Client: How does my starting design sit on its target, an archaeal phosphoserine phosphatase?

Target sequence: MKIPKFVTISFDVDKTLFRQPALTQAARGLGIGKKWDAIDQMYHRKRITLRQALLQQFQLLVGMKLLDILAEVSRVPMMRNIREAVDKLLGLGLSVILCTDNPDFLCQYLVEQFGFRGFVSSKVAVKNGLIIDDIEPLPDKRLGIRKYCAWMSIPLSKTVHVGDGLNDVPVFRVVGYSIALNASLEKARRAASHQMETDDLLDVYRHIQSEMSSASASFSP

Starting minibinder: MRELDREVRERVAELRRLAREAGLDPQDVISPILRRYSFMNDDENARLFLAGLNEAIARLRRRAR

Backbone model:
Amino acid sequence: MKIPKFVTISFDVDKTLFRQPALTQAARGLGIGKKWDAIDQMYHRKRITLRQALLQQFQLLVGMKLLDILAEVSRVPMMRNIREAVDKLLGLGLSVILCTDNPDFLCQYLVEQFGFRGFVSSKVAVKNGLIIDDIEPLPDKRLGIRKYCAWMSIPLSKTVHVGDGLNDVPVFRVVGYSIALNASLEKARRAASHQMETDDLLDVYRHIQSEMSSASASFSP
Amino acid sequence: MRELDREVRERVAELRRLAREAGLDPQDVISPILRRYSFMNDDENARLFLAGLNEAIARLRRRAR
Repeated sequence: MKIPKFVTISFDVDKTLFRQPALTQAARGLGIGKKWDAIDQMYHRKRITLRQALLQQFQLLVGMKLLDILAEVSRVPMMRNIREAVDKLLGLGLSVILCTDNPDFLCQYLVEQFGFRGFVSSKVAVKNGLIIDDIEPLPDKRLGIRKYCAWMSIPLSKTVHVGDGLNDVPVFRVVGYSIALNASLEKARRAASHQMETDDLLDVYRHIQSEMSSASASFSP
Repeated sequence: MRELDREVRERVAELRRLAREAGLDPQDVISPILRRYSFMNDDENARLFLAGLNEAIARLRRRAR
């Protein structure tokens, strides 16, 4: 009898799938970049919480057309081979999801583009193609992945998380395996099981495939 | 665990059982619902997810008759 080493892999979005923070770049293209950046600065200076920063930034989008936002998102550089990597990870029997503080409408865009099978995200509602003021931020990705795993009866020990930043460190500490992908902060690199530098998401697939094959090869009667 | 979270977990488990009995991959039955709703502390989304699970369960039960 064979027990798979992993059953789920979750990806952060910004600086993991997008090469730059997607909505920060979109806000600049929409002419609201100064307001967006000022909120980021307040958060980084610890004047407001992450929840407050997310709520204030998402409120700047209220009344905008979703299609105008997604047009700007489509211009943000991305990692290479995302669709193929997702397909191959699914072929290993993994559930492939997003875990992000970005809005659900961005996750839905990524689902359509790349075939992700689910997501944990902030809520930013859309009605008649417009962003509306029905917003629920996800300030702690760790709580999100715990809820996903509880709902799906998946052990955290069989979950992989891929991310780059300080907000991924709490997730790295609770999942069974983690990859610090293109991470610049030493704290994030030290907290993860593996560190990787690449612009090609197939490298994540190859690493995960290798980790799963090694576990199978070590099976003992 | 909150009662709503327990209900969701129970419905996921039931849907998986019914999918397997119908010869379907549980991931293919659940994923369309997961693609619509965030796993959040937003009870509205949790209730919408639960409603989606219940509808899928009902469809599979009718198919089995």

Consultant: The structures and outcomes here are all computed, so they reflect a model's prediction of binding rather than any measurement. The binder has 65 residues, and in this discussion higher numbers belong to the target and the rest to the binder.

Helix 1 lies against the target's W151 and M152, with D5 forming a salt bridge to K147. Helix 2 meets R117, V111, Y148 and M152. The following loop runs along the target's F119 to K123, and helix 3 brings A46 and F49 against W151.

Client: The first candidate is L34D. In helix 2, L34 rests against the target's Y148 and M152. What happens?

Consultant: The modelled interface deteriorates. D34 keeps both neighbours, reaches G118 and hydrogen-bonds to Y148. That bond probably cannot repay the cost of drawing a charged group out of water into largely nonpolar surroundings. The starting design remains the current lead.

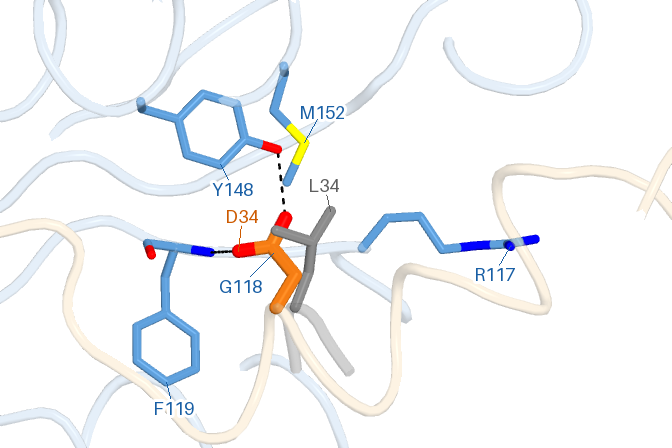
L34D near the target's G118, Y148 and M152, with the old side chain gray, the new one orange and target residues blue. The close-ups each come from a single predicted structure, whose polar contacts are dashed; the text counts only contacts that most of the models share.

Client: What about F39I? This loop phenylalanine contacts V120, Y148 and W151.

Consultant: The modelled interface improves, making this the current lead. I39 retains those contacts, adds K147 and forms a backbone-to-backbone hydrogen bond with F119, although L34 loses touch with Y148. A smaller, branched side chain may fill the site while letting the loop backbone settle closer.

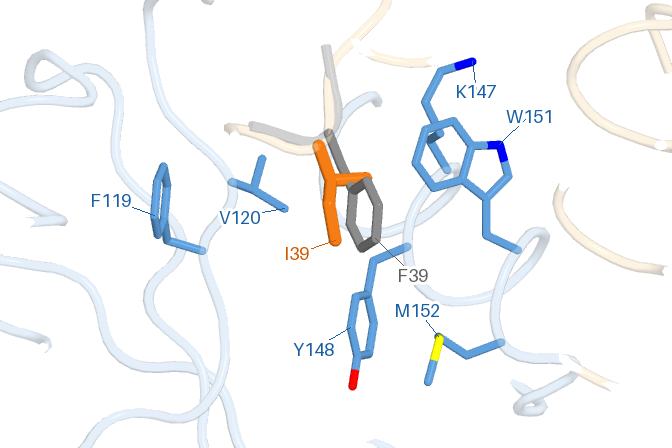
F39I among the target's F119, V120, K147, Y148 and W151.

Client: V8, in helix 1, leans on the target's W151. How does V8W fare?

Consultant: The modelled interface deteriorates sharply. There is no reliable predicted arrangement, so I cannot describe new contacts. Tryptophan may simply be too bulky for the space beside W151.

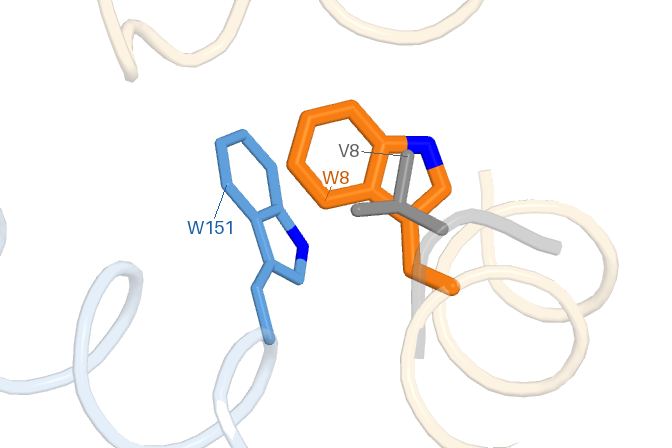
V8W beside the target's W151.

Client: Take D5F with A46M. D5 pairs with K147 and both touches and hydrogen-bonds to W151. A46, in helix 3, also meets W151.

Consultant: Together they cause a large deterioration. F5 lies against A150 and W151, and M46 still meets W151, but the aspartate's polar bonds vanish. So do the I39 backbone bond to F119, the packing of S38 against S121 and a salt bridge from the binder's E44 to K123. Lost polar bonds or crowding around W151 could be responsible, and I cannot separate the two substitutions.

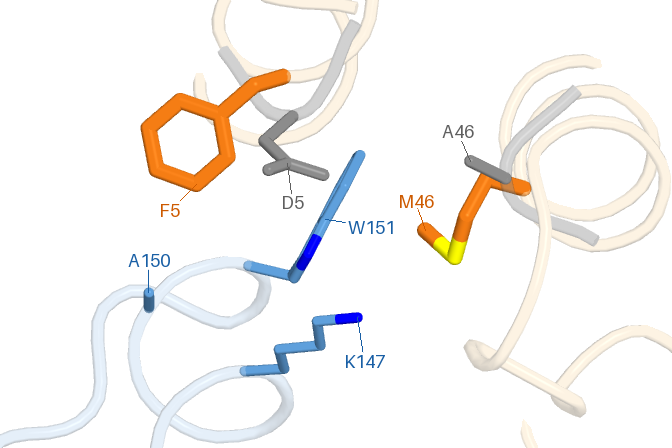
D5F and A46M with the target's K147, A150 and W151.

Client: And S31E with I39W? S31, in helix 2, touches R117 and bonds to its backbone. I39 bonds to F119 and nestles among V120, K147, Y148 and W151.

Consultant: Here the modelled interface deteriorates greatly. E31 hydrogen-bonds to S95 and forms a salt bridge with R117, while D28 loses its own bridge to that arginine. D42 gains contact with K123, but W39 only grazes F119. I suspect tryptophan cannot fit the isoleucine's site, though S31E may contribute.

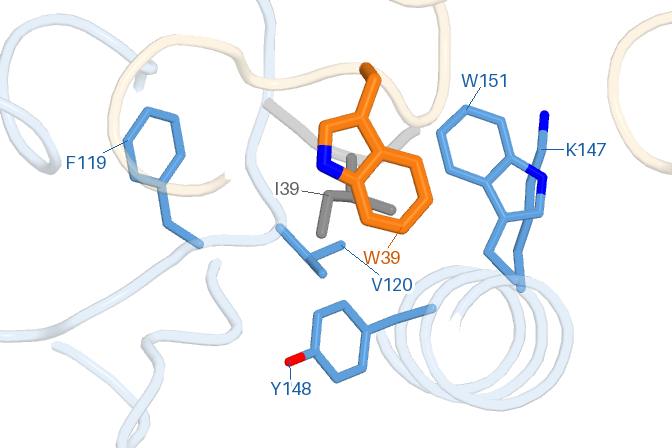
I39W with the target's F119, V120, K147, Y148 and W151.

Client: In the current lead, the loop's M40 lies against K123 and E136. What does M40Q do?

Consultant: It leaves the modelled interface about level, so methionine stays. Q40 hydrogen-bonds to the backbones of S121 and E136. Meanwhile L34 regains Y148, and S38 stops packing against S121. The new polar bonds plausibly offset the lost packing.

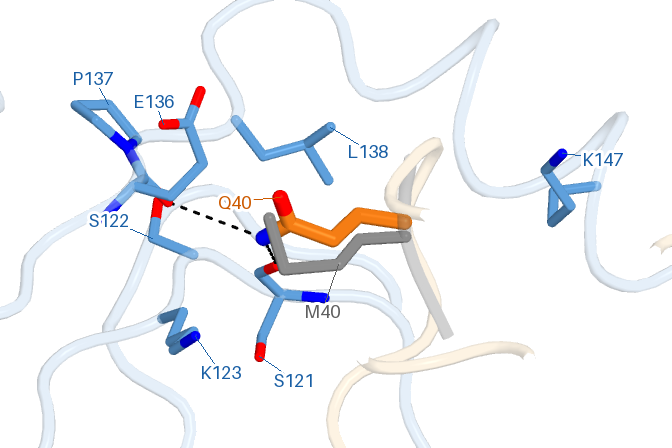
M40Q near the target's S121, K123 and E136.

Client: D42, further along that loop, forms a salt bridge with K123. How about D42E?

Consultant: The modelled interface deteriorates. E42 keeps the bridge but also comes near the target's D134. The extra methylene probably carries its negative charge into repulsive range, so even a conservative substitution can matter.

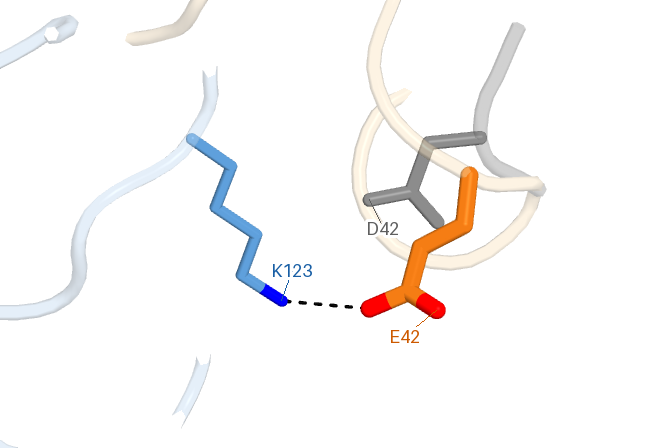
D42E beside the target's K123.

Client: Near the binder's N-terminus, R2 sits close to the similarly charged K147. What comes of R2W?

Consultant: A deterioration of the modelled interface. W2 finds no lasting partner on the target, and I39 loses contact with V120. Removing a repulsion might be expected to help, and the contacts do not clearly explain the result.

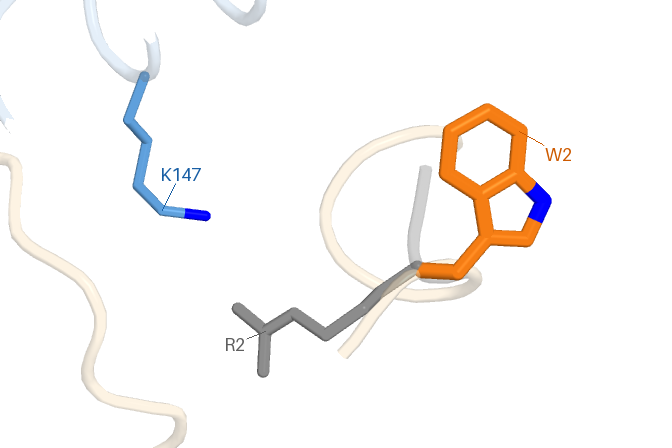
R2W with the target's K147.

Client: Another candidate combines V8I and Q27E. V8 touches W151, while Q27, in helix 2, only brushes L90, G93, L94, S95 and R117.

Consultant: With this pair the modelled interface improves, and both join F39I in the current lead. I8 stays against W151, and E27 makes a backbone hydrogen bond with R117. S31 gains a hydrogen bond to R117 too, while I39 loses V120. Snugger packing at W151 or a richer polar network at R117 could explain it, but neither substitution appears alone.

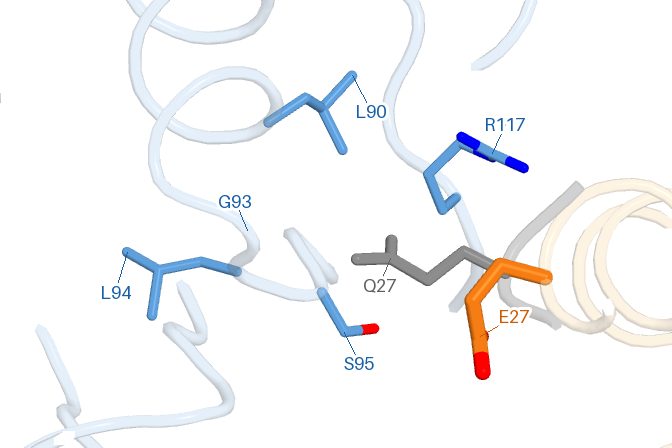
Q27E near the target's L90, G93, L94, S95 and R117.

Client: What about R9A with R36H? In the current lead, R9 of helix 1 touches and hydrogen-bonds to S153, and R36 of helix 2 has a backbone hydrogen bond with Q108.

Consultant: The modelled interface deteriorates severely. A9 touches W151 instead of S153, and H36 scarcely reaches Q108. Losing hydrogen bonds on both helices is a likely cause, though each substitution's share is unknown.

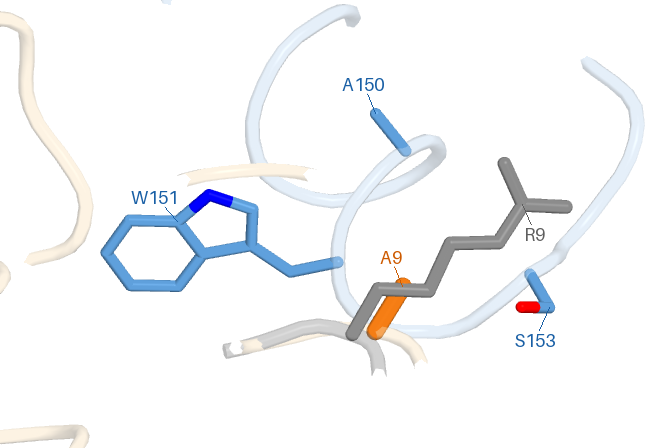
R9A beside the target's A150, W151 and S153.

Client: Consider L34H with I39L. L34 now rests on M152, while I39 contacts K147, Y148 and W151 and bonds to the F119 backbone.

Consultant: That candidate's modelled interface deteriorates. H34 trades M152 for G118, Y148 and a hydrogen bond to the F119 backbone, and L39 keeps only W151. Elsewhere D42 gains contact with K123, F49 reaches M152 and R35 escapes the like charge of R117. Leucine branches further from the backbone than isoleucine and may fit less well, or the polar histidine may be at fault.

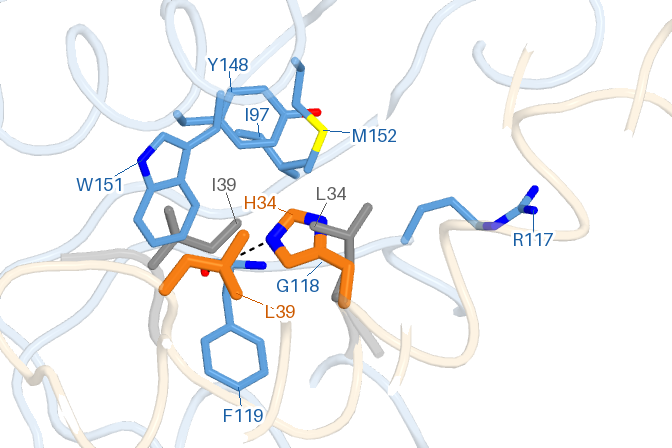
L34H and I39L among the target's G118, F119, Y148, W151 and M152.

Client: The loop's S38 touches F119 and hydrogen-bonds to S121, including its backbone. What happens with S38E?

Consultant: The deterioration is large. E38 shifts to K123, touching it and bonding to its backbone, and ends up near the negative D104. The backbone bond with Q108 also passes from R36 to R35. A long acidic side chain probably brings both crowding and repulsion to this close approach.

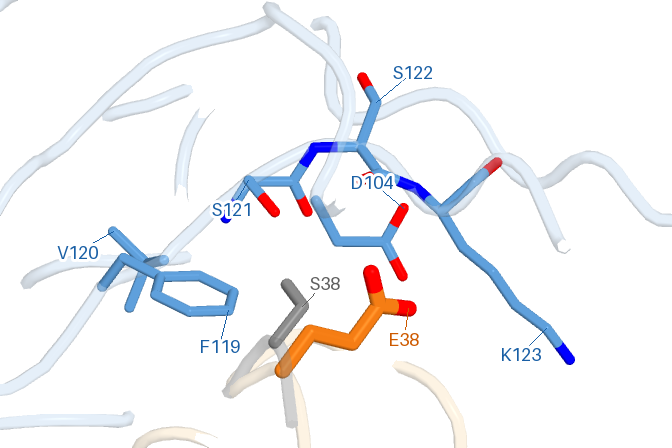
S38E near the target's D104, F119, S121 and K123.

Client: And M40S with D42Q, both in that loop? In the current lead M40 touches L138, and D42 still pairs with K123.

Consultant: The modelled interface deteriorates. S40 still reaches L138, but Q42 exchanges the salt bridge for contact and a backbone hydrogen bond with E136. I39 also loses its bond to F119. The missing charge pair is a plausible cause, although the shorter residue at 40 may matter too.

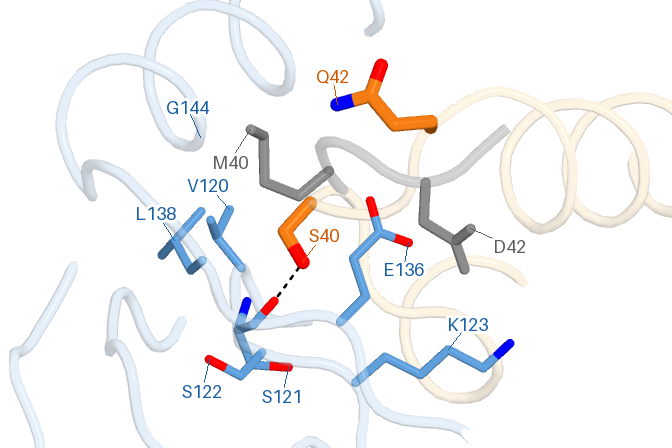
M40S and D42Q with the target's K123, E136 and L138.

Client: How does D5L fare? In helix 1, D5 still has its salt bridge to K147 and its contact and hydrogen bond with W151.

Consultant: The modelled interface deteriorates steeply. L5 sits against A150 and W151 without the polar bonds, and the I39 backbone bond to F119 disappears. This echoes the candidate containing D5F, suggesting that nonpolar contact cannot replace the aspartate's polar interactions here.

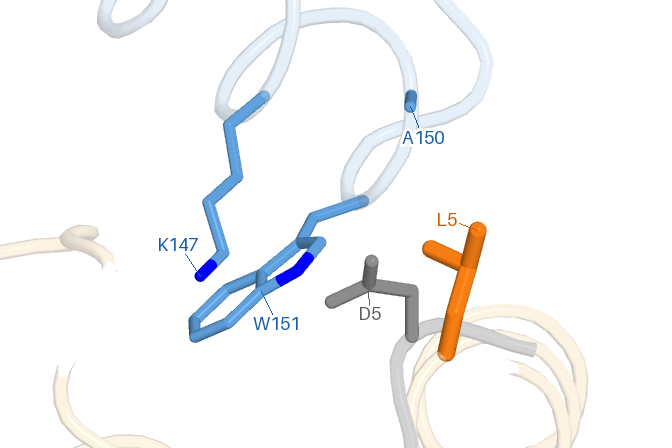
D5L beside the target's K147, A150 and W151.

Client: What about S38G, at the loop serine that touches F119 and hydrogen-bonds to S121?

Consultant: The modelled interface improves, and S38G enters the current lead. G38 only skims F119 and W151, but I39 gains a backbone-to-backbone hydrogen bond with S121, and M40 reaches D104 and S122. Glycine's small size and conformational freedom probably let its neighbours settle against the target. D5 loses its salt bridge to K147, so that bridge appears dispensable in this arrangement.

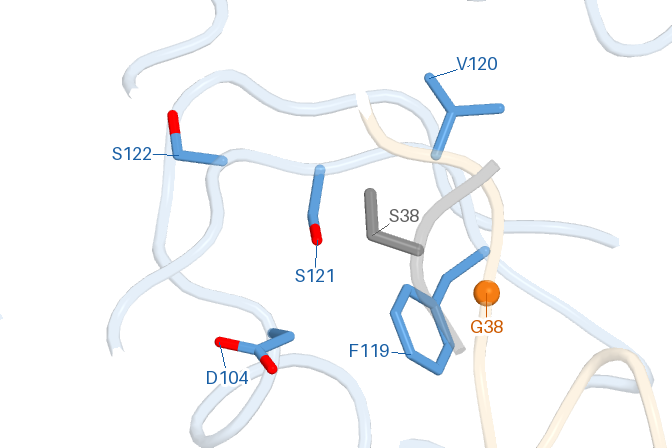
S38G near the target's D104, F119, S121 and S122.

Client: R35, in helix 2, lies against V111 and R117. What does R35A do?

Consultant: The modelled interface is essentially unchanged, and the current lead keeps arginine. A35 still touches V111, while L34 gains G118. The long, charged side chain seems to add little overall.

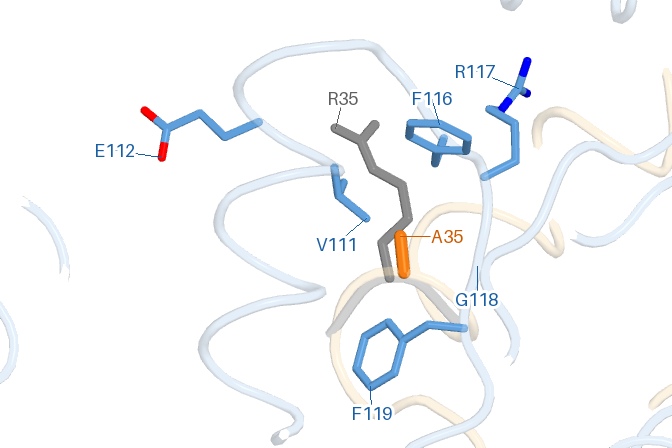
R35A with the target's V111, R117 and G118.

Client: Which design comes out best overall?

Consultant: The one carrying V8I, Q27E, S38G and F39I. Its modelled interface is greatly improved over the start and is predicted with confidence.

Final sequence: MRELDREIRERVAELRRLAREAGLDPEDVISPILRRYGIMNDDENARLFLAGLNEAIARLRRRAR

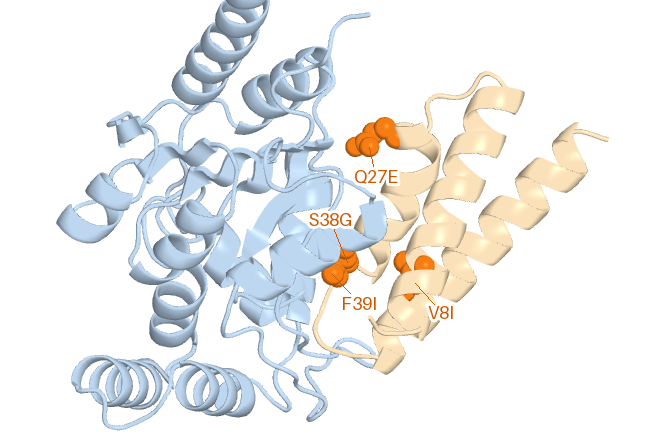
The whole final complex, with the target pale blue, the binder pale orange and side chains that differ from the start as orange spheres.

Client: So what does this target want from a binder?

Consultant: The predictions favor well-fitted nonpolar side chains around the target's Y148, W151 and M152, supplied by I8, V12, L34, I39, A46 and F49. Isoleucine does best among the residues tried at 39. With glycine at 38, its backbone can pair with both F119 and S121.

Around that core they favor polar partners: D5 for W151, D42 for K123, and E27, D28 and S31 around R117. Keeping R9 and R36 is also favored, though they are only assessed together. Positions 35 and 40 look more forgiving, accepting alanine and glutamine respectively.

They disfavor tryptophan at 2 or 8, leucine at 5, aspartate at 34, and glutamate at 38 or 42, where the target has acidic residues nearby. Tryptophan at 39 is suspect too, on the evidence of a paired substitution. Overall, the predictions favor a snug fit and close backbone pairing over added bulk.